Interviewer: The target is a DUF4354 family protein from Campylobacter: MKKFLILRIVNHETNVDESIINKDNIFKISVDIFEASKEKDQGILSISILEKTEHEFSLNLKNFSKINIDLSKKCILDYIATELNENAFCLEISQKTISKYLNV

The starting nanobody, numbered sequentially along its chain, is: QVQLVESGGGLVQAGGSLRLSCAASGATSSIKYMTWFRQAPGKEREFVAAVNLDTGFLTYLPSVKGRFTISRDNAKNTVYLQMSSLKPEDTAVYYCGGKDSYLALRIDDINYWGQGTQVTVSS

Predicted starting complex, target first:
Amino acid sequence: MKKFLILRIVNHETNVDESIINKDNIFKISVDIFEASKEKDQGILSISILEKTEHEFSLNLKNFSKINIDLSKKCILDYIATELNENAFCLEISQKTISKYLNV
Amino acid sequence: QVQLVESGGGLVQAGGSLRLSCAASGATSSIKYMTWFRQAPGKEREFVAAVNLDTGFLTYLPSVKGRFTISRDNAKNTVYLQMSSLKPEDTAVYYCGGKDSYLALRIDDINYWGQGTQVTVSS
């Protein structure tokens, strides 16, 4: 059984963020989605993992006006929980990999 | 009724630091999110940072992460934005916002806005 997961956040406007997460130390996971800019039609996906301290990972979202925020938050949280339970080695999060969870 | 009052803005040289404060008064127990937005000249408001008052989780615009820190002092009903390594691109009016629900945060759904405080970063 793998204790560790590589979390990869791939953002078009920033560098790739990679972190090793010890799944046994996770106390809480929260997913939030914020409108960042109406002008750019931009949002922010925020994933927060609480261990001893909070680790926050963020991804810019394009075409934000088309996103159902409340449903997307639930679907992405369910997706992350599923991947953790299936003992995944690496979890990559980008707007492309989560796209099916953003439009429902 | 909730009132939000920002302070701490000013003129600072690039690389410098400022701490903004947002003092909340009135029926503040209804507030679930406290946020910072900014508005550069000729542009619309842009998200900077938020704190979820239930969970304590913090969210940052990626371009300010590592330079800006949002925090709160529950005893004073005050939220802070500590800004460091300031760049001319950070020049804007900074607004404090409050939201009464945990529903997703859209700019138009912010329930309370402060008057704003000017931050100017010179080269």

Designer: All structures and binding outcomes here are computed predictions, with nothing measured experimentally.

Interviewer: What does F57W+I107L do to the binder?

Designer: F57, in CDR2, rests against target K28, S30, S48, L50 and E54, while I107, in CDR3, hydrogen-bonds through its backbone to target E35. The pair is predicted to be very harmful. No reliable pose emerges, so contacts cannot explain why.

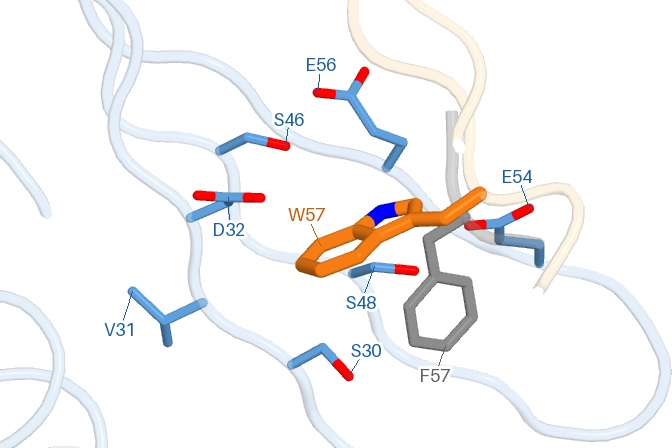
F57W near target S30, D32 and S48, with the old side chain gray, the new orange and target residues blue. Each close-up shows one of several predicted models, with close polar atoms joined by dashes; only those that persist from model to model count as bonds in the text.

Interviewer: And T59I+I107P?

Designer: T59, in CDR2, touches target F34 and hydrogen-bonds to target S46, and I107 holds target E35. This mutant badly underperforms in silico and has no dependable placement. Isoleucine lacks a hydroxyl and proline a backbone NH, so either could cost a hydrogen bond.

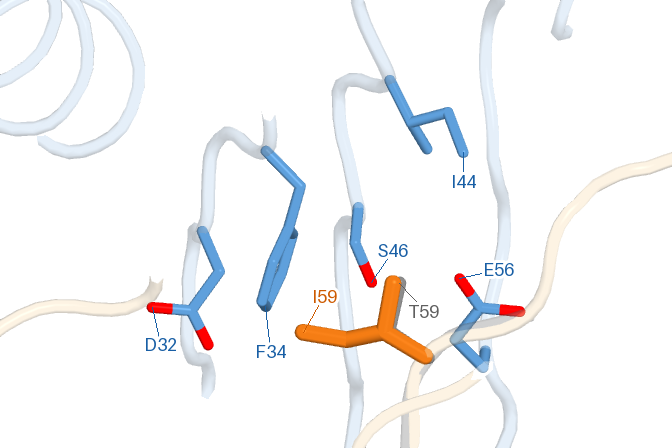
T59I, overlaid on the earlier pose, near target F34, I44 and S46.

Interviewer: What about G56S+L58V in CDR2?

Designer: G56 grazes target E54, to which L58's backbone hydrogen-bonds. The mutations are predicted to be harmless but bring no gain, so the starting design remains the incumbent. Both contacts persist, probably because neither depends much on a side chain.

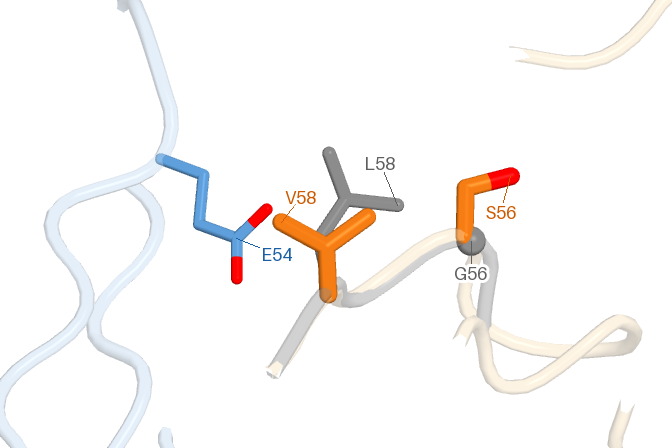
G56S+L58V beside target E54.

Interviewer: How does A50L+R106Y fare?

Designer: A50, in CDR2, sits against target F34. R106, in CDR3, touches target I69 and hydrogen-bonds to the backbone of target I67. The combination is predicted to be severely harmful. With no credible pose, crowding by leucine and loss of the arginine's bond are only guesses.

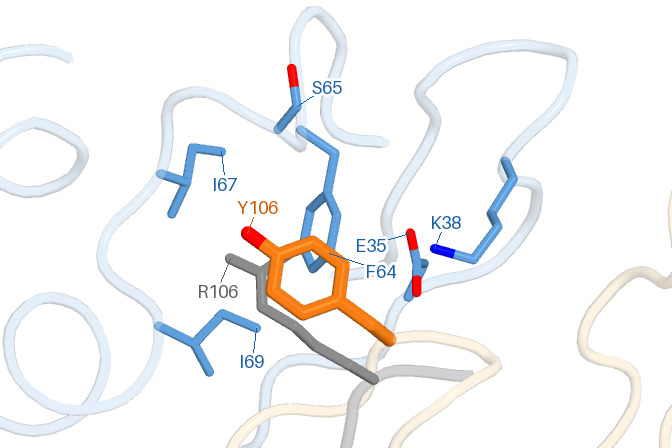
R106Y, overlaid on the earlier pose, near target E35, I67 and I69.

Interviewer: And A104G+I107K, both in CDR3?

Designer: A104 contacts target I69 and D70, and I107 lies against target E35 and K38. In silico, the mutant underperforms by a wide margin. Its placement is uncertain, but glycine may loosen the loop, or lysine may repel target K38.

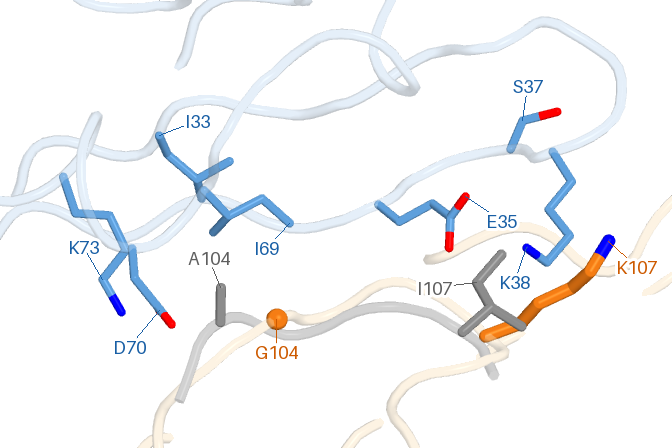
A104G+I107K, overlaid on the earlier pose, near target E35, K38, I69 and D70.

Interviewer: What happens with Y33L+D108T?

Designer: Y33, in CDR1, hydrogen-bonds to target D32 and leans on target F34. D108, in CDR3, forms a salt bridge with target K38. Replacing both is predicted to be very harmful. The complex is unresolved, though leucine cannot supply that hydroxyl, nor threonine that charge.

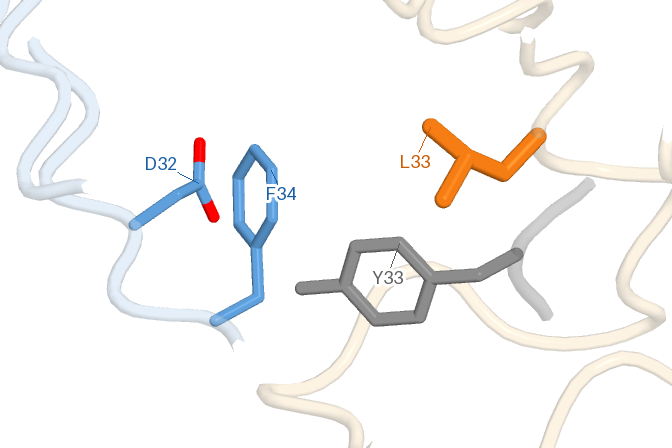
Y33L beside target D32 and F34.

Interviewer: What about R106S+D108E?

Designer: R106 reaches target I67 and I69, and D108 pairs with target K38. This mutant greatly underperforms in silico, with no trustworthy pose. Glutamate keeps the charge, so serine's short reach is a plausible cause, but the two are not separated.

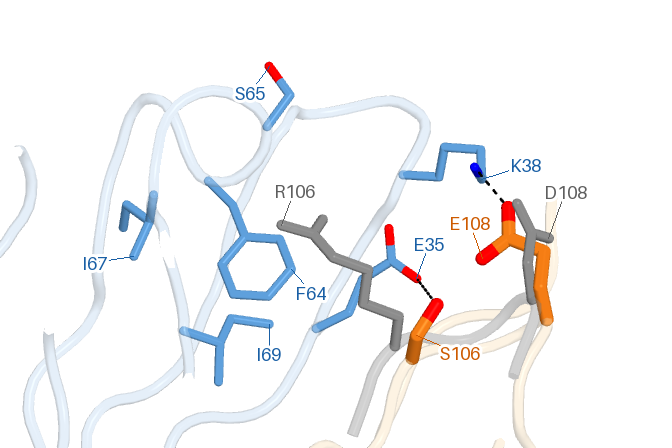
R106S+D108E near target K38, I67 and I69.

Interviewer: And F57L+I110Y?

Designer: F57 spans the target's strands at K28, S30, S48, L50 and E54, while I110, in CDR3, has no stable contact. The mutant outperforms in silico and becomes the incumbent. L57 settles on target S30, V31, D32, S46, S48 and E56, and Y110 only brushes target F34. Binder N52 gains a hydrogen bond to target D32, although binder K65 loses its salt bridge to target E56. The smaller leucine may let CDR2 seat better, though a contribution from Y110 cannot be excluded.

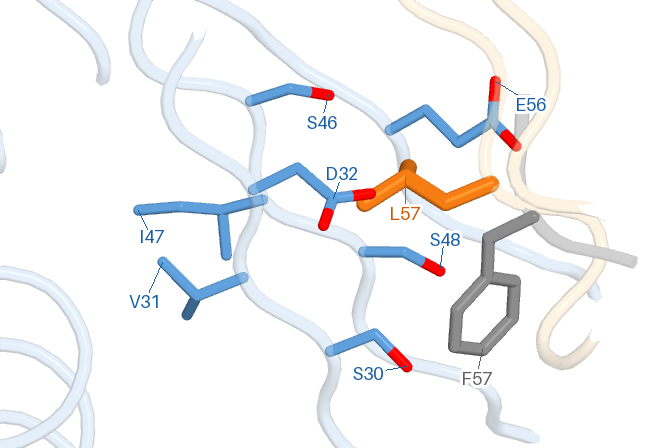
F57L among target S30, V31, D32, S46, S48 and E56.

Interviewer: What does N52H+T55P do in CDR2?

Designer: N52 bonds to target D32, and T55 touches target K28. The pair is predicted to be neutral and is not kept. Both new residues barely reach those partners, and binder L57 trades target S30, V31 and D32 for E54. The N52 bond therefore seems dispensable here.

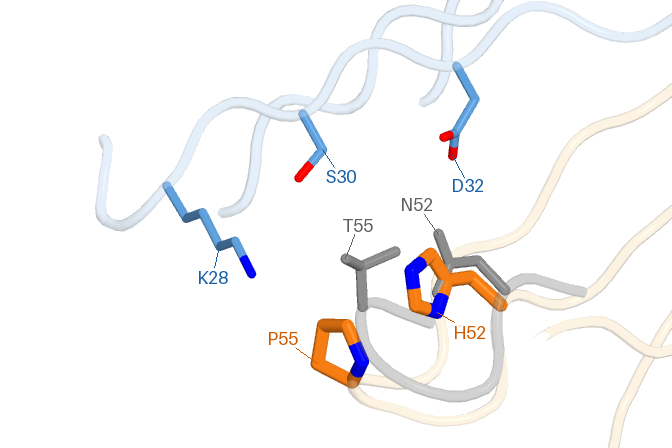
N52H+T55P near target K28, S30 and D32.

Interviewer: How about L57Y+L105I?

Designer: L57 covers the patch around target V31 and D32. L105, in CDR3, touches target I33 and F34 and pairs backbones with target E35. The mutant underperforms in silico. I105 keeps all but the I33 contact, while Y57 reverts to the original phenylalanine's contacts and binder N52 loses its bond. A ring at 57 may undo the reseating of CDR2.

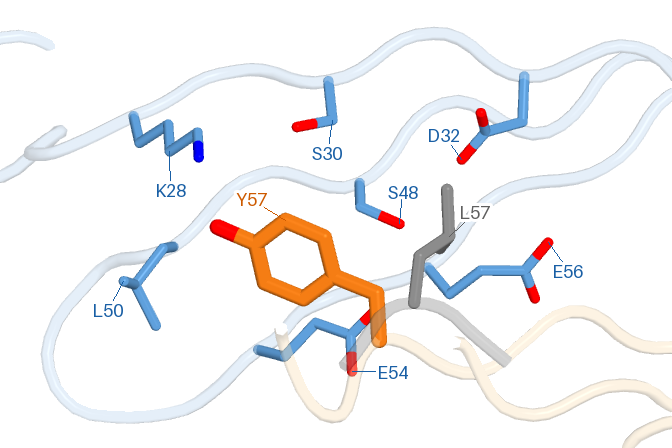
L57Y near target K28, S30, S48, L50 and E54.

Interviewer: And T59N+R106I?

Designer: In the incumbent, T59 contacts target F34, I44 and S46. R106 meets target F64, I67 and I69 and forms a salt bridge with target E35. These mutations are predicted to be highly harmful, leaving no convincing pose. Isoleucine cannot make that bridge, and asparagine may suit the hydrophobic neighbours poorly.

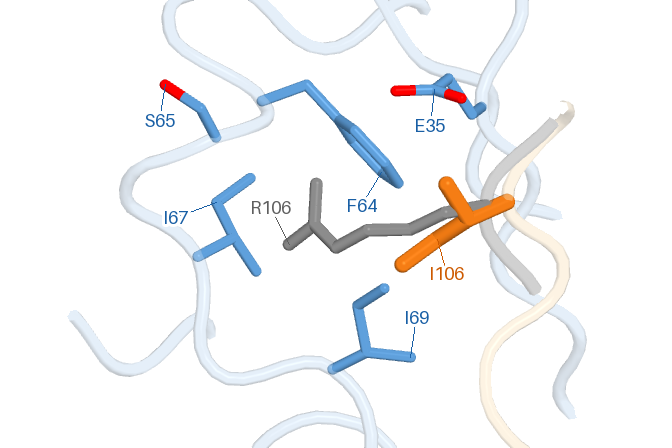
R106I near target E35, F64, I67 and I69.

Interviewer: What comes of Y33A+D108N?

Designer: Y33 engages target D32 and F34, and D108 bridges to target K38. The change is predicted to be harmful. A33 makes no lasting contact, and N108 touches K38 without a salt bridge. Either loss could be responsible.

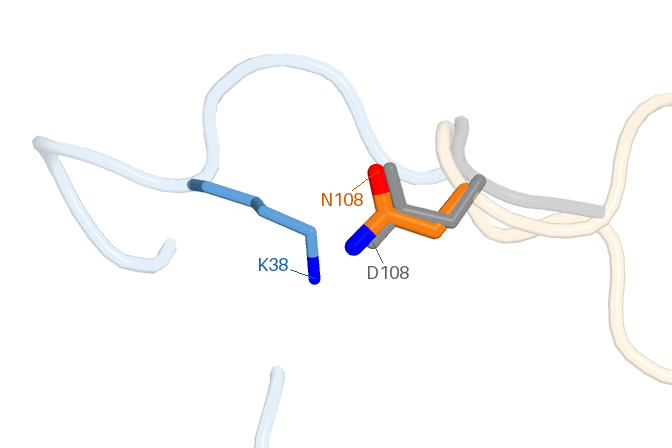
D108N beside target K38.

Interviewer: And N52K+I107H?

Designer: N52 bonds to target D32, and I107 to target E35. In silico, this one underperforms. H107 adds a hydrogen bond to E35's backbone, but K52 merely skims target S30 and D32, and binder L57 loses part of its patch. Similar losses were tolerated in N52H+T55P, so the contacts leave this unexplained.

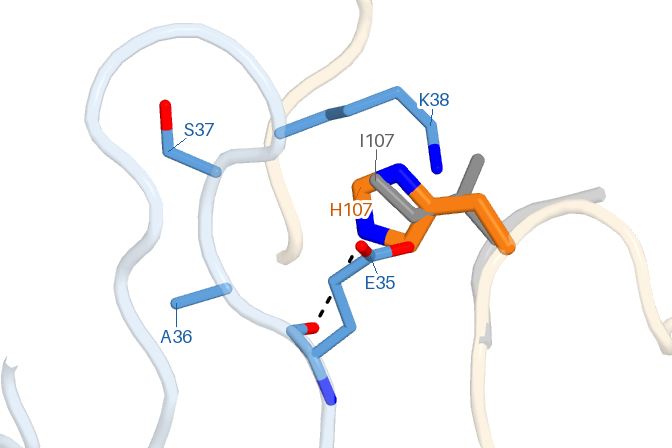
I107H near target E35, A36, S37 and K38.

Interviewer: What about L103G+L105P in CDR3?

Designer: L103 rests on target D70, and L105 on target I33 and F34. The pair is predicted to be helpful and is carried forward. G103 has no persistent contact, while P105 retains target F34 and the backbone bond with target E35. Binder T55 gains a backbone hydrogen bond to target K28. The contacts offer no clear reason, though glycine and proline together may favor a loop shape that fits.

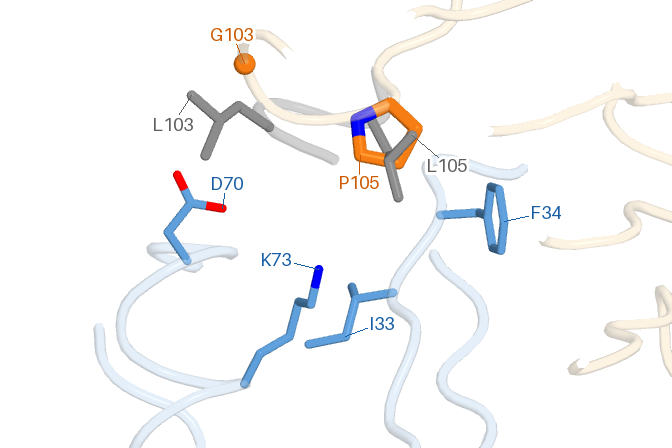
L103G+L105P near target I33, F34, D70 and K73.

Interviewer: How does T55S+L57F compare?

Designer: T55 contacts target K28 and S30, and L57 lies on target S30, V31, D32, S46 and S48. The mutant underperforms the incumbent heavily in silico. S55 loses the bond to K28, and F57 shifts back toward target L50 and E54, while new hydrogen bonds appear elsewhere. Again, a ring at 57 seems to seat CDR2 less favorably, though serine may share the blame.

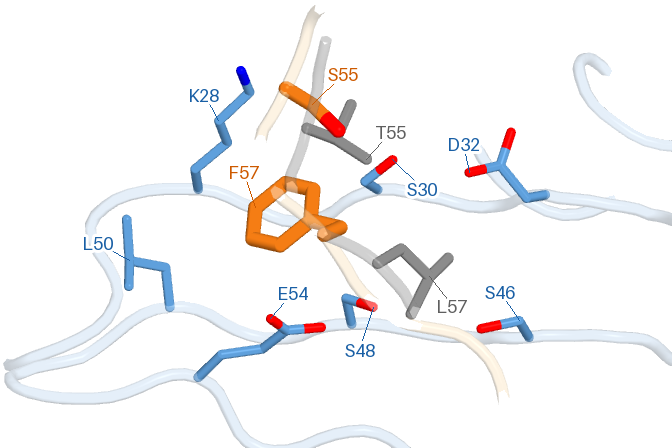
T55S+L57F near target K28, S30, L50 and E54.

Interviewer: And T55R+I107N?

Designer: The backbones of T55 and I107 bond to target K28 and E35, respectively. This combination is predicted to be very harmful. R55 puts a positive charge near K28, and although N107 keeps its contacts, binder P105 loses its backbone bond with E35. Repulsion and a disturbed CDR3 could both contribute.

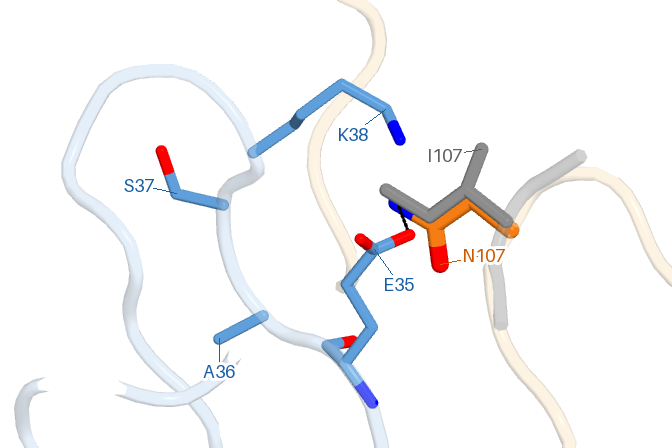
I107N near target E35, A36, S37 and K38.

Interviewer: Which design is best overall?

Designer: The one carrying F57L+L103G+L105P+I110Y, which far outperforms the start in silico, with moderate confidence in its predicted interface: QVQLVESGGGLVQAGGSLRLSCAASGATSSIKYMTWFRQAPGKEREFVAAVNLDTGLLTYLPSVKGRFTISRDNAKNTVYLQMSSLKPEDTAVYYCGGKDSYGAPRIDDYNYWGQGTQVTVSS

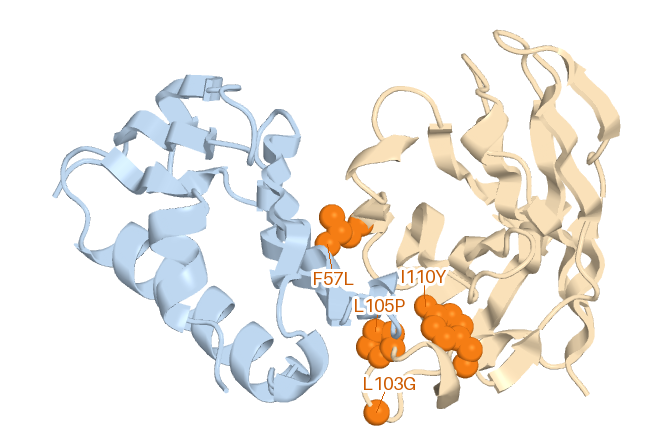
The whole final complex, target pale blue and binder pale orange, with side chains that differ from the start as orange spheres.

Interviewer: What does this target want from a binder?

Designer: The predictions favor surrounding target F34 with aromatic Y33 and F47 and compact A50, T59 and P105, while the binder's framework residues F47, L61 and P62 cover target I44. They favor leucine at binder position 57, and a CDR3 with G103 and P105 whose backbone bonds to target E35. Polar anchors complete the fit: the hydroxyls of Y33 and T59 for target D32 and S46, the long R106 for target E35 and I67, and the acidic D108 for target K38.

They disfavor aromatic rings at binder position 57, positive charge beside target K28, and removal of those anchors. Every mutant replacing binder I107 also underperforms in silico. Because all mutations come in pairs, each single-position preference remains an inference.